The binder, a nanobody, covers a patch where a helical stretch of the target lies beside a loop and the strand that follows it. The target is cytochrome oxidase complex assembly protein 1 from Polyphaga, possibly just one domain of it. Every structure and binding outcome here comes from computation, with no experimental measurement behind it.

Target sequence: MGVSNMTLVRIGAIGGVATVTMGMLLKNKLNHNIKQTEYYKDALKTLRSHPGAVYLLGEPIKDLGIEVGNERDNFTKGNYAQYRVPLKGMKQRGTLYFWAERVDTQKEWIVNRMELEVAEYTDRRMLIKSVEVNKT

Starting nanobody: QVQLVESGGGLVQPGGSLRLSCVDSRSLSDNYIYNWYRQAPGKERELVAALLSEDFTKYADSVKGRFTISRDNAKNTVYLQMRDLKPEDTAVYYCNLGKSPNSEDGPWGQGTQVTVSS

Modelled complex:
């Protein structure tokens, strides 16, 4: 007695759903961890208070899921962090690019550069913030 | 309280140039956007230019390439440089300080008339 074709189809579908579900859970956990950092919170607060960003995106500005698998654009290494954050505003979608660093592990993180790209102007970015981080 | 005063309007021939000024009674604000709007008789007010940041500006399609918005913080003044003026540009021009495009939020200036006629 062999297994029916319908039983094999059902086994494959269950396996597929489980794999996708595990991938989503991991992605959500990594996103949560990044979004709880002080530099991420500071970047979003700065963005939401910037009049040009609010003008282009429209309130409310929602941060969407970070593409955590793209380690070229999204990483924290040592005293340096860099993220590409998809956004959705009332008027259009956009992307926040931000860079953060600290002098050493005992010092506060500083978001030292932020740039905004919106769907309307894909060929240029608006500078939101640019500061230098001092060693002293 | 912020007060905005427009000036620089007048009568010009087609193809002419004007520079409008908007003086802010206080220092220019970094918390809001300076806009230029215009309203022709019997028409709705329309956005002409917005200064979103020092390095990022937005213009209505009808004025792109002809108008330039800028600011001079030392003089507390926002400018609208208008070139290659057309009869269709005839309107009262208003300076506005707002949070978003097409916002009716104040403050507004009293307006300056621009007339483009042969």
């Amino acid at each position: 007695m062999g297994v029916s074709n319908m039983t094999l189809v059902r086994i494959g579908a269950i396996g597929g759903v489980a794999t996708v579900t595990m991938g989503m859970l991991l992605k959500n956990k990594l996103n949560h961890n990044i979004k709880q950092t002080e530099y991420y919170k500071d970047a979003l607060k700065t963005l939401r208070s910037h009049p040009g960003a609010v003008y282009l995106l429209g309130e409310p500005i929602k941060d969407l899921g970070i593409e955590v698998g793209n380690e070229r654009d999204n990483f924290t290494k040592g005293n340096y962090a860099q993220y590409r954050v998809p956004l959705k505003g009332m008027k259009q979608r956009g992307t926040l690019y931000f860079w953060a660093e600290r002098v050493d592990t005992q010092k506060e993180w500083i978001v030292n550069r932020m740039e905004l790209e919106v769907a309307e102007y894909t060929d240029r970015r608006m500078l939101i913030k640019s500061v230098e981080v001092n060693k002293t | 309280q912020v007060q905005l005063v427009e000036s620089g309007g007048g009568l010009v021939q087609p193809g002419g140039s004007l520079r409008l000024s908007c003086v802010d009674s206080r220092s220019l604000s970094d918390n809001y956007i300076y806009n230029w709007y215009r309203q022709a008789p019997g028409k709705e007010r329309e956005l002409v230019a917005a200064l979103l940041s020092e390095d990022f500006t937005k213009y209505a399609d009808s004025v792109k390439g002809r108008f330039t918005i800028s600011r001079d913080n030392a003089k507390n003044t926002v400018y609208l440089q208008m070139r290659d003026l057309k009869p269709e540009d005839t309107a009262v021009y208003y300076c506005n300080l707002g949070k978003s495009p097409n916002s009716e939020d104040g403050p507004w200036g009293q307006g300056t008339q621009v007339t483009v006629s042969s």

Residues are numbered sequentially along each chain, not by an antibody scheme. At the start, the binder's I33 (CDR1), L52 and K58 (CDR2) and P101 (CDR3) all rest against target Y55 on the helical side, with I33 also touching P51 and L52 touching L56. In CDR2, S53 meets target M126, K58 forms a salt bridge with target E120, and F56 lies among target L56, Y121, R124, R125 and M126. Each mutant is made from, and compared with, the best design so far, called the incumbent.

## Mutant 1: F56→I

The computed result for F56→I is weaker binding to the target. The original CDR2 phenylalanine spans the target's helical L56 and the segment from Y121 to M126, whereas the isoleucine mutant cannot be placed reliably. Isoleucine is hydrophobic too, but its shorter, branched side chain probably cannot cover the same surface as a flat ring. The starting design remains the incumbent.

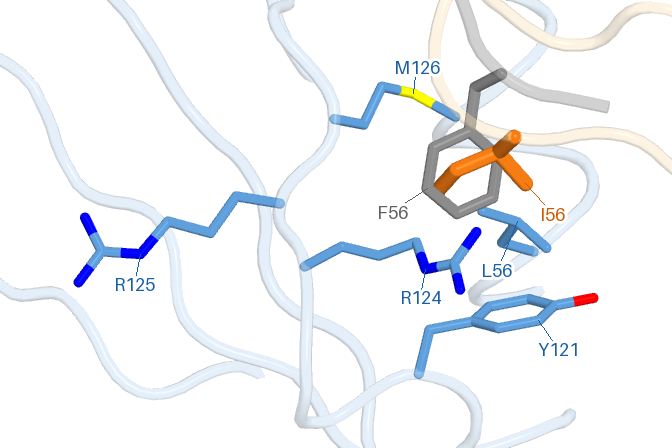
F56→I beside target L56, Y121, R124, R125 and M126, with the old side chain in gray, the new one in orange and target residues in blue. Here and below, any dashes link polar atoms that lie close in one sampled model; some don't hold up in repeat predictions, and the text doesn't count them.

## Mutant 2: L52→Q

L52→Q may render the binder far less potent than the incumbent at binding the target. Leucine at this CDR2 position nestles against target Y55 and L56; with glutamine, no dependable binding arrangement emerges. A polar amide is presumably costly to bury against those nonpolar surfaces. Leucine stays.

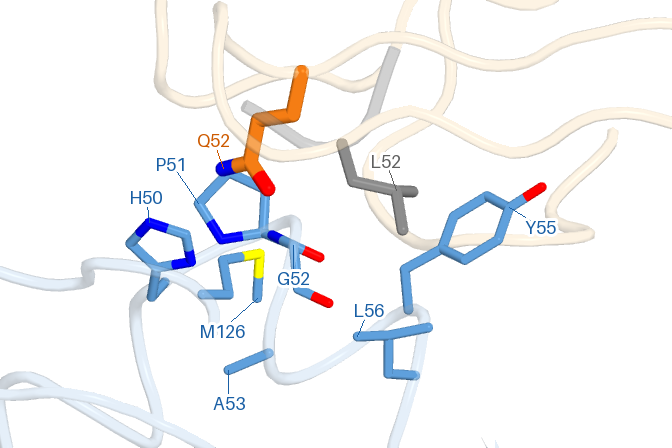
L52→Q, laid onto the earlier design's pose, near target P51, Y55, L56 and M126.

## Mutant 3: F56→L

With F56→L, predicted binding deteriorates sharply. The ring's contacts across the helix, loop and strand again give way to an uncertain placement. Leucine branches farther from the backbone than isoleucine, so the shared shortcoming is more likely the missing ring than the branch point. The substitution is dropped.

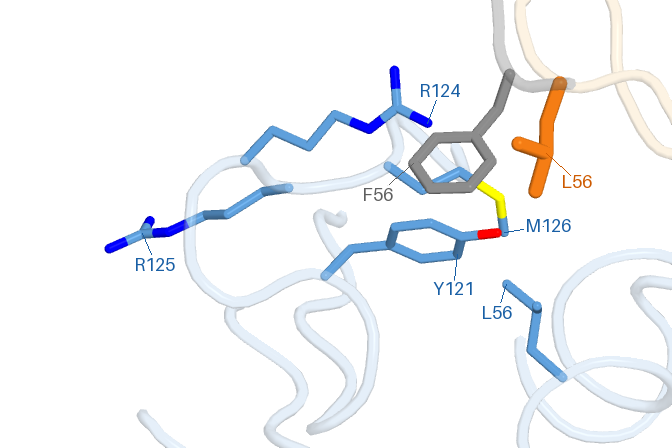
F56→L among target L56, Y121, R124, R125 and M126.

## Mutant 4: D55→N

For D55→N, the calculation gives tighter binding. The CDR2 aspartate only grazes target L127, but asparagine packs against it and hydrogen-bonds to the backbone of both R125 and L127. Nearby, binder S53 gains its own hydrogen bond to the L127 backbone, binder E54 touches L127, and binder L52 reaches target M126.

Asparagine can both donate and accept hydrogen bonds, whereas charged aspartate only accepts, which probably makes the amide a better partner for an exposed backbone. The gain comes despite loss of the salt bridge from binder K58 to target E120. This mutant becomes the incumbent.

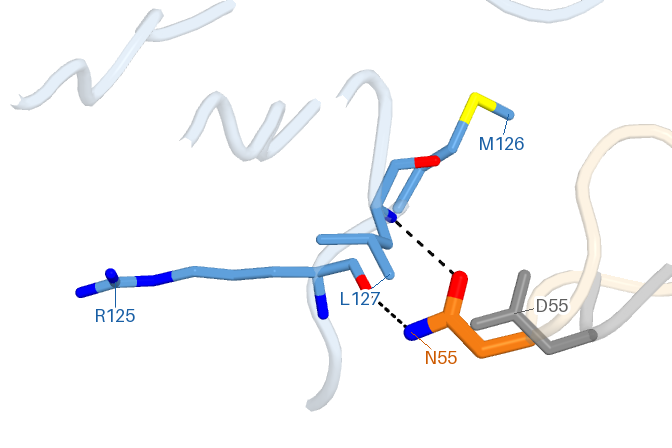
D55→N alongside target R125, M126 and L127.

## Mutant 5: T57→Q

T57→Q may make the binder more potent than the incumbent. Threonine has only marginal contact with target R124, while the glutamine hydrogen-bonds to it through the binder's main chain. Because any residue has a main chain, the effect is probably indirect: removing a β-branched side chain may let CDR2 settle differently. Q57 joins N55 in the incumbent.

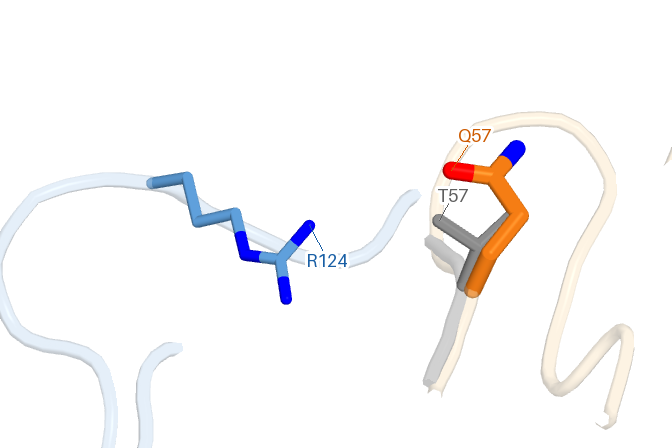
T57→Q next to target R124.

## Mutant 6: S53→T + F56→I + P101→Q

Under S53→T + F56→I + P101→Q, modelled binding falls off steeply. In the incumbent, S53 contacts target M126 and the L127 backbone, F56 makes its broad contact, and CDR3's P101 touches target Y55. The mutant has no trustworthy placement to compare. F56→I was already unfavorable alone, but the blame cannot be divided here, and none of the three is kept.

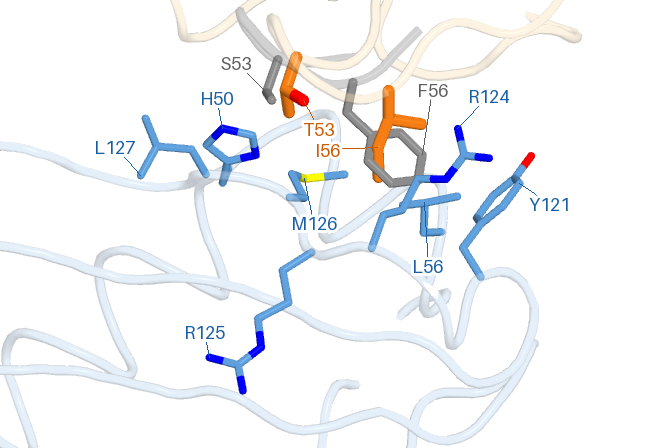
F56→I and S53→T with target H50, L56, Y121, R124, M126 and L127.

## Mutant 7: N102→R

Weaker binding is computed for N102→R. Neither asparagine nor arginine at this CDR3 position holds a steady contact with the target, and elsewhere binder I33 picks up packing against target G52 and Y55. These contacts do not explain the decline. The incumbent stands.

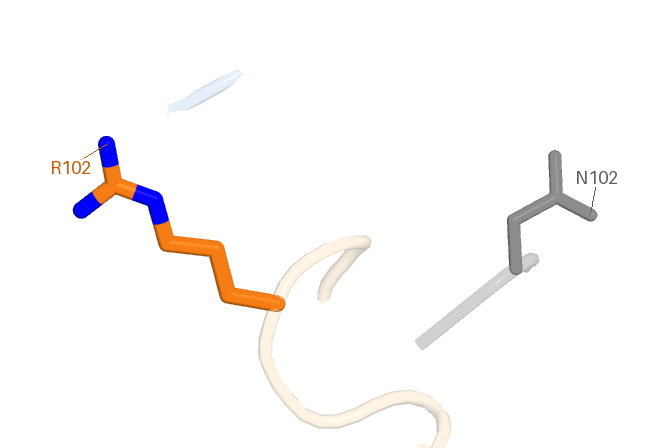
N102→R, with the old binder laid onto the new pose and no target residue close enough to draw.

## Mutant 8: F56→L

Made now alongside N55 and Q57, F56→L is expected to leave the binder less potent than the incumbent. This time the mutant can be placed: leucine keeps target Y121, R124 and M126 but loses L56 and R125. Binder L52 also loses target M126, and binder Q57 its hydrogen bond to R124. The ring thus seems both to fill the site and to position its CDR2 neighbors. Phenylalanine is retained.

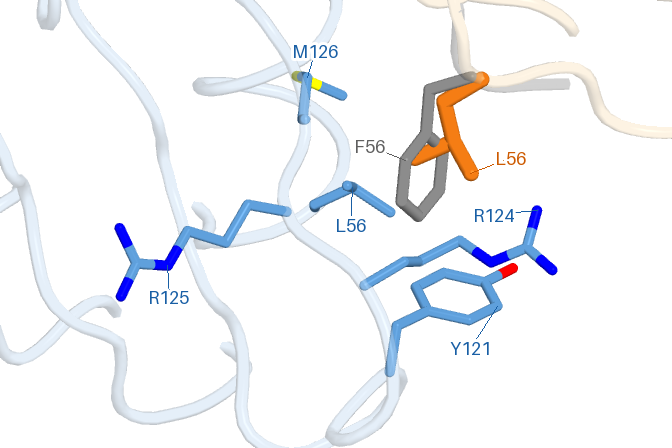
F56→L in the presence of target L56, Y121, R124, R125 and M126.

## Mutant 9: D30→S + G98→R + N102→R

With D30→S + G98→R + N102→R, predicted binding improves. In CDR1, position 30 merely trades a glancing contact with target P51 for one with H50. In CDR3, two positions that had no steady contact now engage: R98 packs on target P51, and R102 forms a salt bridge with target E59. Binder P101 shifts from target Y55 toward S49, binder I33 gains G52 and Y55, and binder E54 leaves L127.

Arginine offers both a long stem for packing and a charged tip for pairing. Since N102→R alone made no salt bridge and fared worse, its partners may reposition CDR3, but no single substitution can claim the gain. All three enter the incumbent.

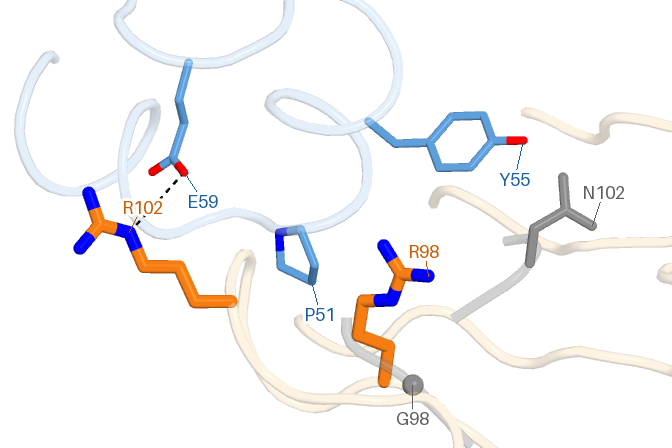
G98→R and N102→R near target P51, Y55 and E59.

## Mutant 10: S53→G

The prediction for S53→G is much weaker binding. Serine packs on target M126 and hydrogen-bonds to the L127 backbone; glycine does neither and only brushes H50. Binder R98 also slips off target P51. Removing the side chain takes away a hydroxyl and probably loosens CDR2 as well. Serine stays.

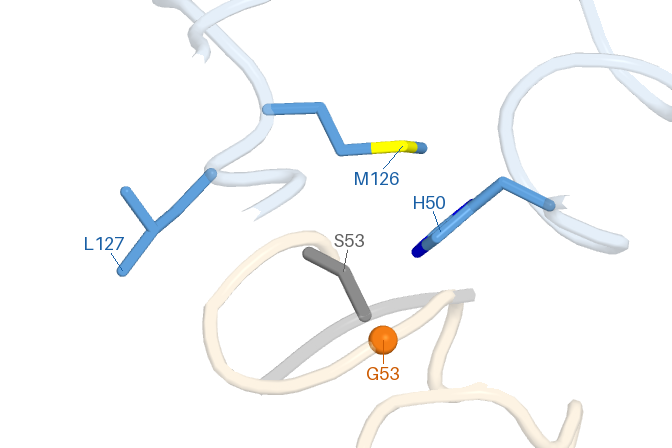
S53→G near target H50, M126 and L127.

## Mutant 11: N55→D

N55→D may render the binder much less potent than the incumbent. Restoring aspartate removes the hydrogen bonds to the backbone of target R125 and L127, leaving only a faint contact with L127. Binder S53 loses its hydrogen bond, and binder R98 its contact with P51. The salt bridge from binder K58 to target E120 returns, but evidently cannot compensate. This mirrors mutant 4, and asparagine is kept.

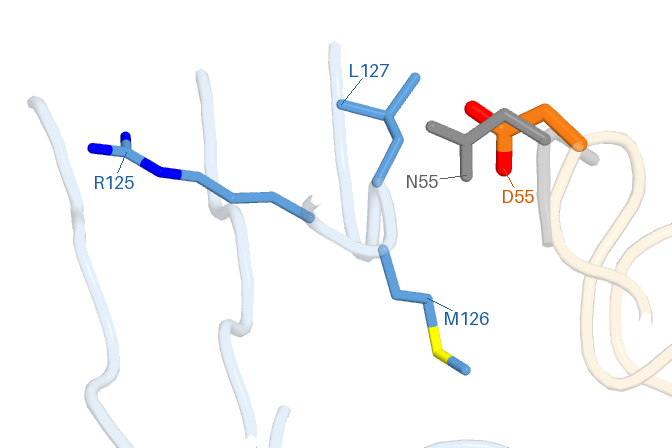
N55→D beside target R125, M126 and L127.

## Mutant 12: L52→E + F56→R + P101→H

After L52→E + F56→R + P101→H, expected binding worsens greatly. The incumbent's L52 and F56 both pack on target L56 and M126, while its P101 lies against target S49, P51 and V54. No convincing complex is found for the mutant. Placing charges at two hydrophobic contacts is a plausible cause, though the three effects cannot be separated. The incumbent is unchanged.

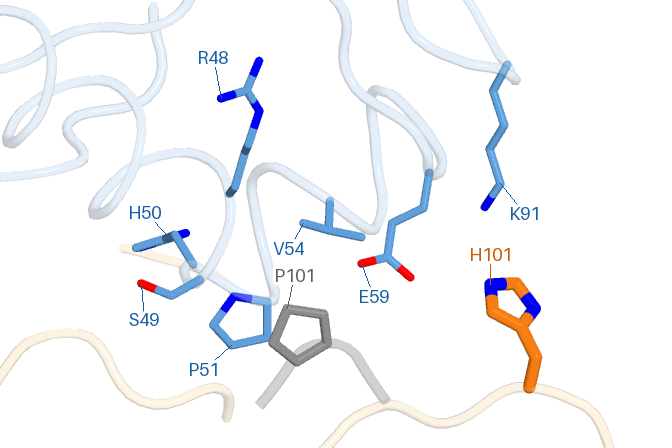
P101→H, laid onto the earlier design's pose, near target S49, P51, V54 and E59.

## Mutant 13: N31→F + N55→I + R98→L

Far weaker binding is computed for N31→F + N55→I + R98→L. Beforehand, CDR1's N31 skims target H50, P51 and I128, N55 bonds to the target backbone, and R98 covers target P51. Afterward, the binder's position is uncertain. Isoleucine cannot make asparagine's side-chain hydrogen bonds, which is a likely contributor, although the other two substitutions may matter too. All are discarded.

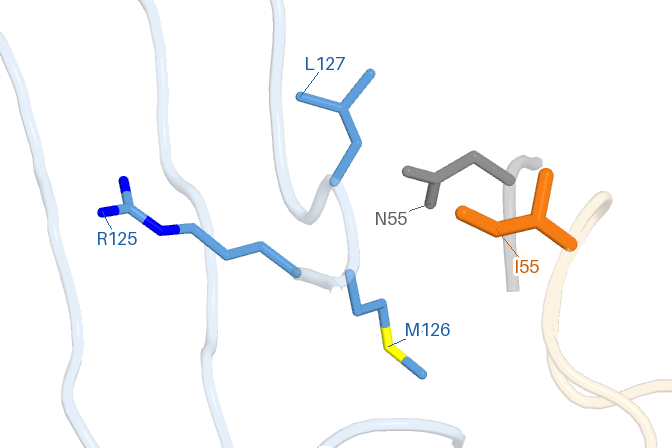
N55→I alongside target R125, M126 and L127.

## Mutant 14: S53→T

S53→T is predicted to make the binder far less potent than the incumbent. Threonine still packs on target M126 but loses the hydrogen bond to L127, and binder N55 loses both of its backbone bonds. Binder I33 leaves target G52, while the K58 salt bridge to target E120 reappears. The extra methyl probably holds CDR2 away from the strand. Taken with the glycine mutant, this suggests a site that needs a hydroxyl and has little room to spare, so serine remains.

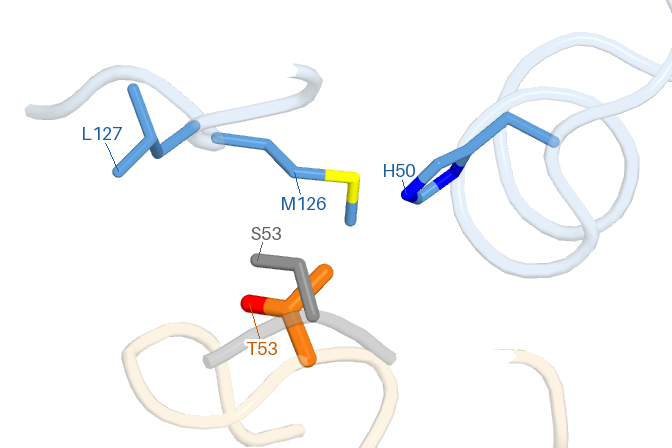
S53→T near target H50, M126 and L127.

## Mutant 15: R98→Y

With R98→Y, modelled binding deteriorates markedly. Arginine packs on target P51, whereas tyrosine turns to target Y55. Binder K58 loses Y55, and binder P101 loses target S49 and P51. The rigid ring appears to buy its one contact by displacing others that the flexible arginine allows. The substitution is not adopted.

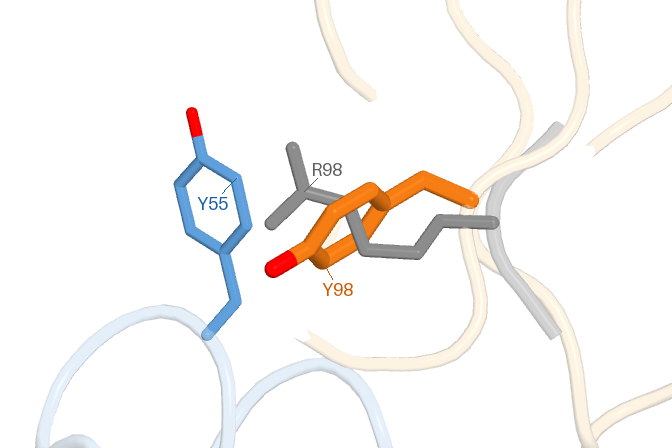
R98→Y, with the old binder laid onto the new pose, beside target Y55.

## What the target wants

The best design is mutant 9, which carries D30→S + D55→N + T57→Q + G98→R + N102→R. It is predicted to bind far better than the starting nanobody, and its interface is modelled with confidence.

Final sequence: QVQLVESGGGLVQPGGSLRLSCVDSRSLSSNYIYNWYRQAPGKERELVAALLSENFQKYADSVKGRFTISRDNAKNTVYLQMRDLKPEDTAVYYCNLRKSPRSEDGPWGQGTQVTVSS

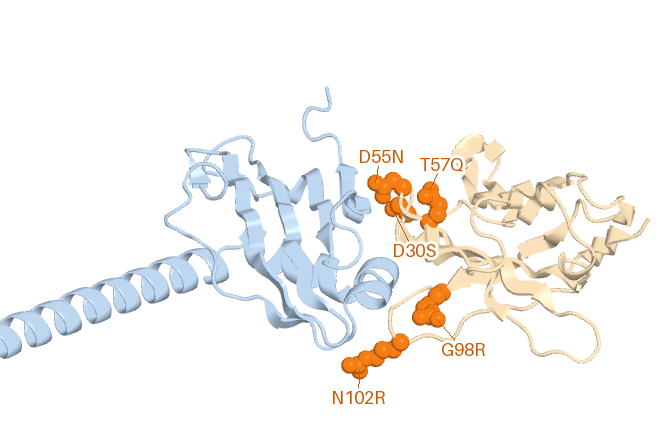
The whole final complex, with the target in pale blue, the binder in pale orange and side chains that differ from the start as orange spheres.

The predictions favor an interface centered on CDR2. Binder position 52 suits a nonpolar leucine against target Y55, L56 and M126, and position 56 suits an aromatic ring reaching from target L56 to Y121, R124, R125 and M126. Along the target backbone at R125 and L127, they favor serine at binder position 53 and a neutral amide at 55, with glutamine at 57 accompanying a main-chain bond to target R124.

On the helical side, binder I33, K58 and P101 supply packing. R98 on target P51 and R102 paired with target E59 are favored as part of a set with S30, and R102 is not favored alone.

The predictions argue against a polar residue at binder position 52, smaller aliphatic residues at 56, glycine or threonine at 53, aspartate at 55 and tyrosine at 98. They also give little reason to pursue the salt bridge to target E120, which appears only in designs where position 55 lacks its hydrogen bonds to the target backbone.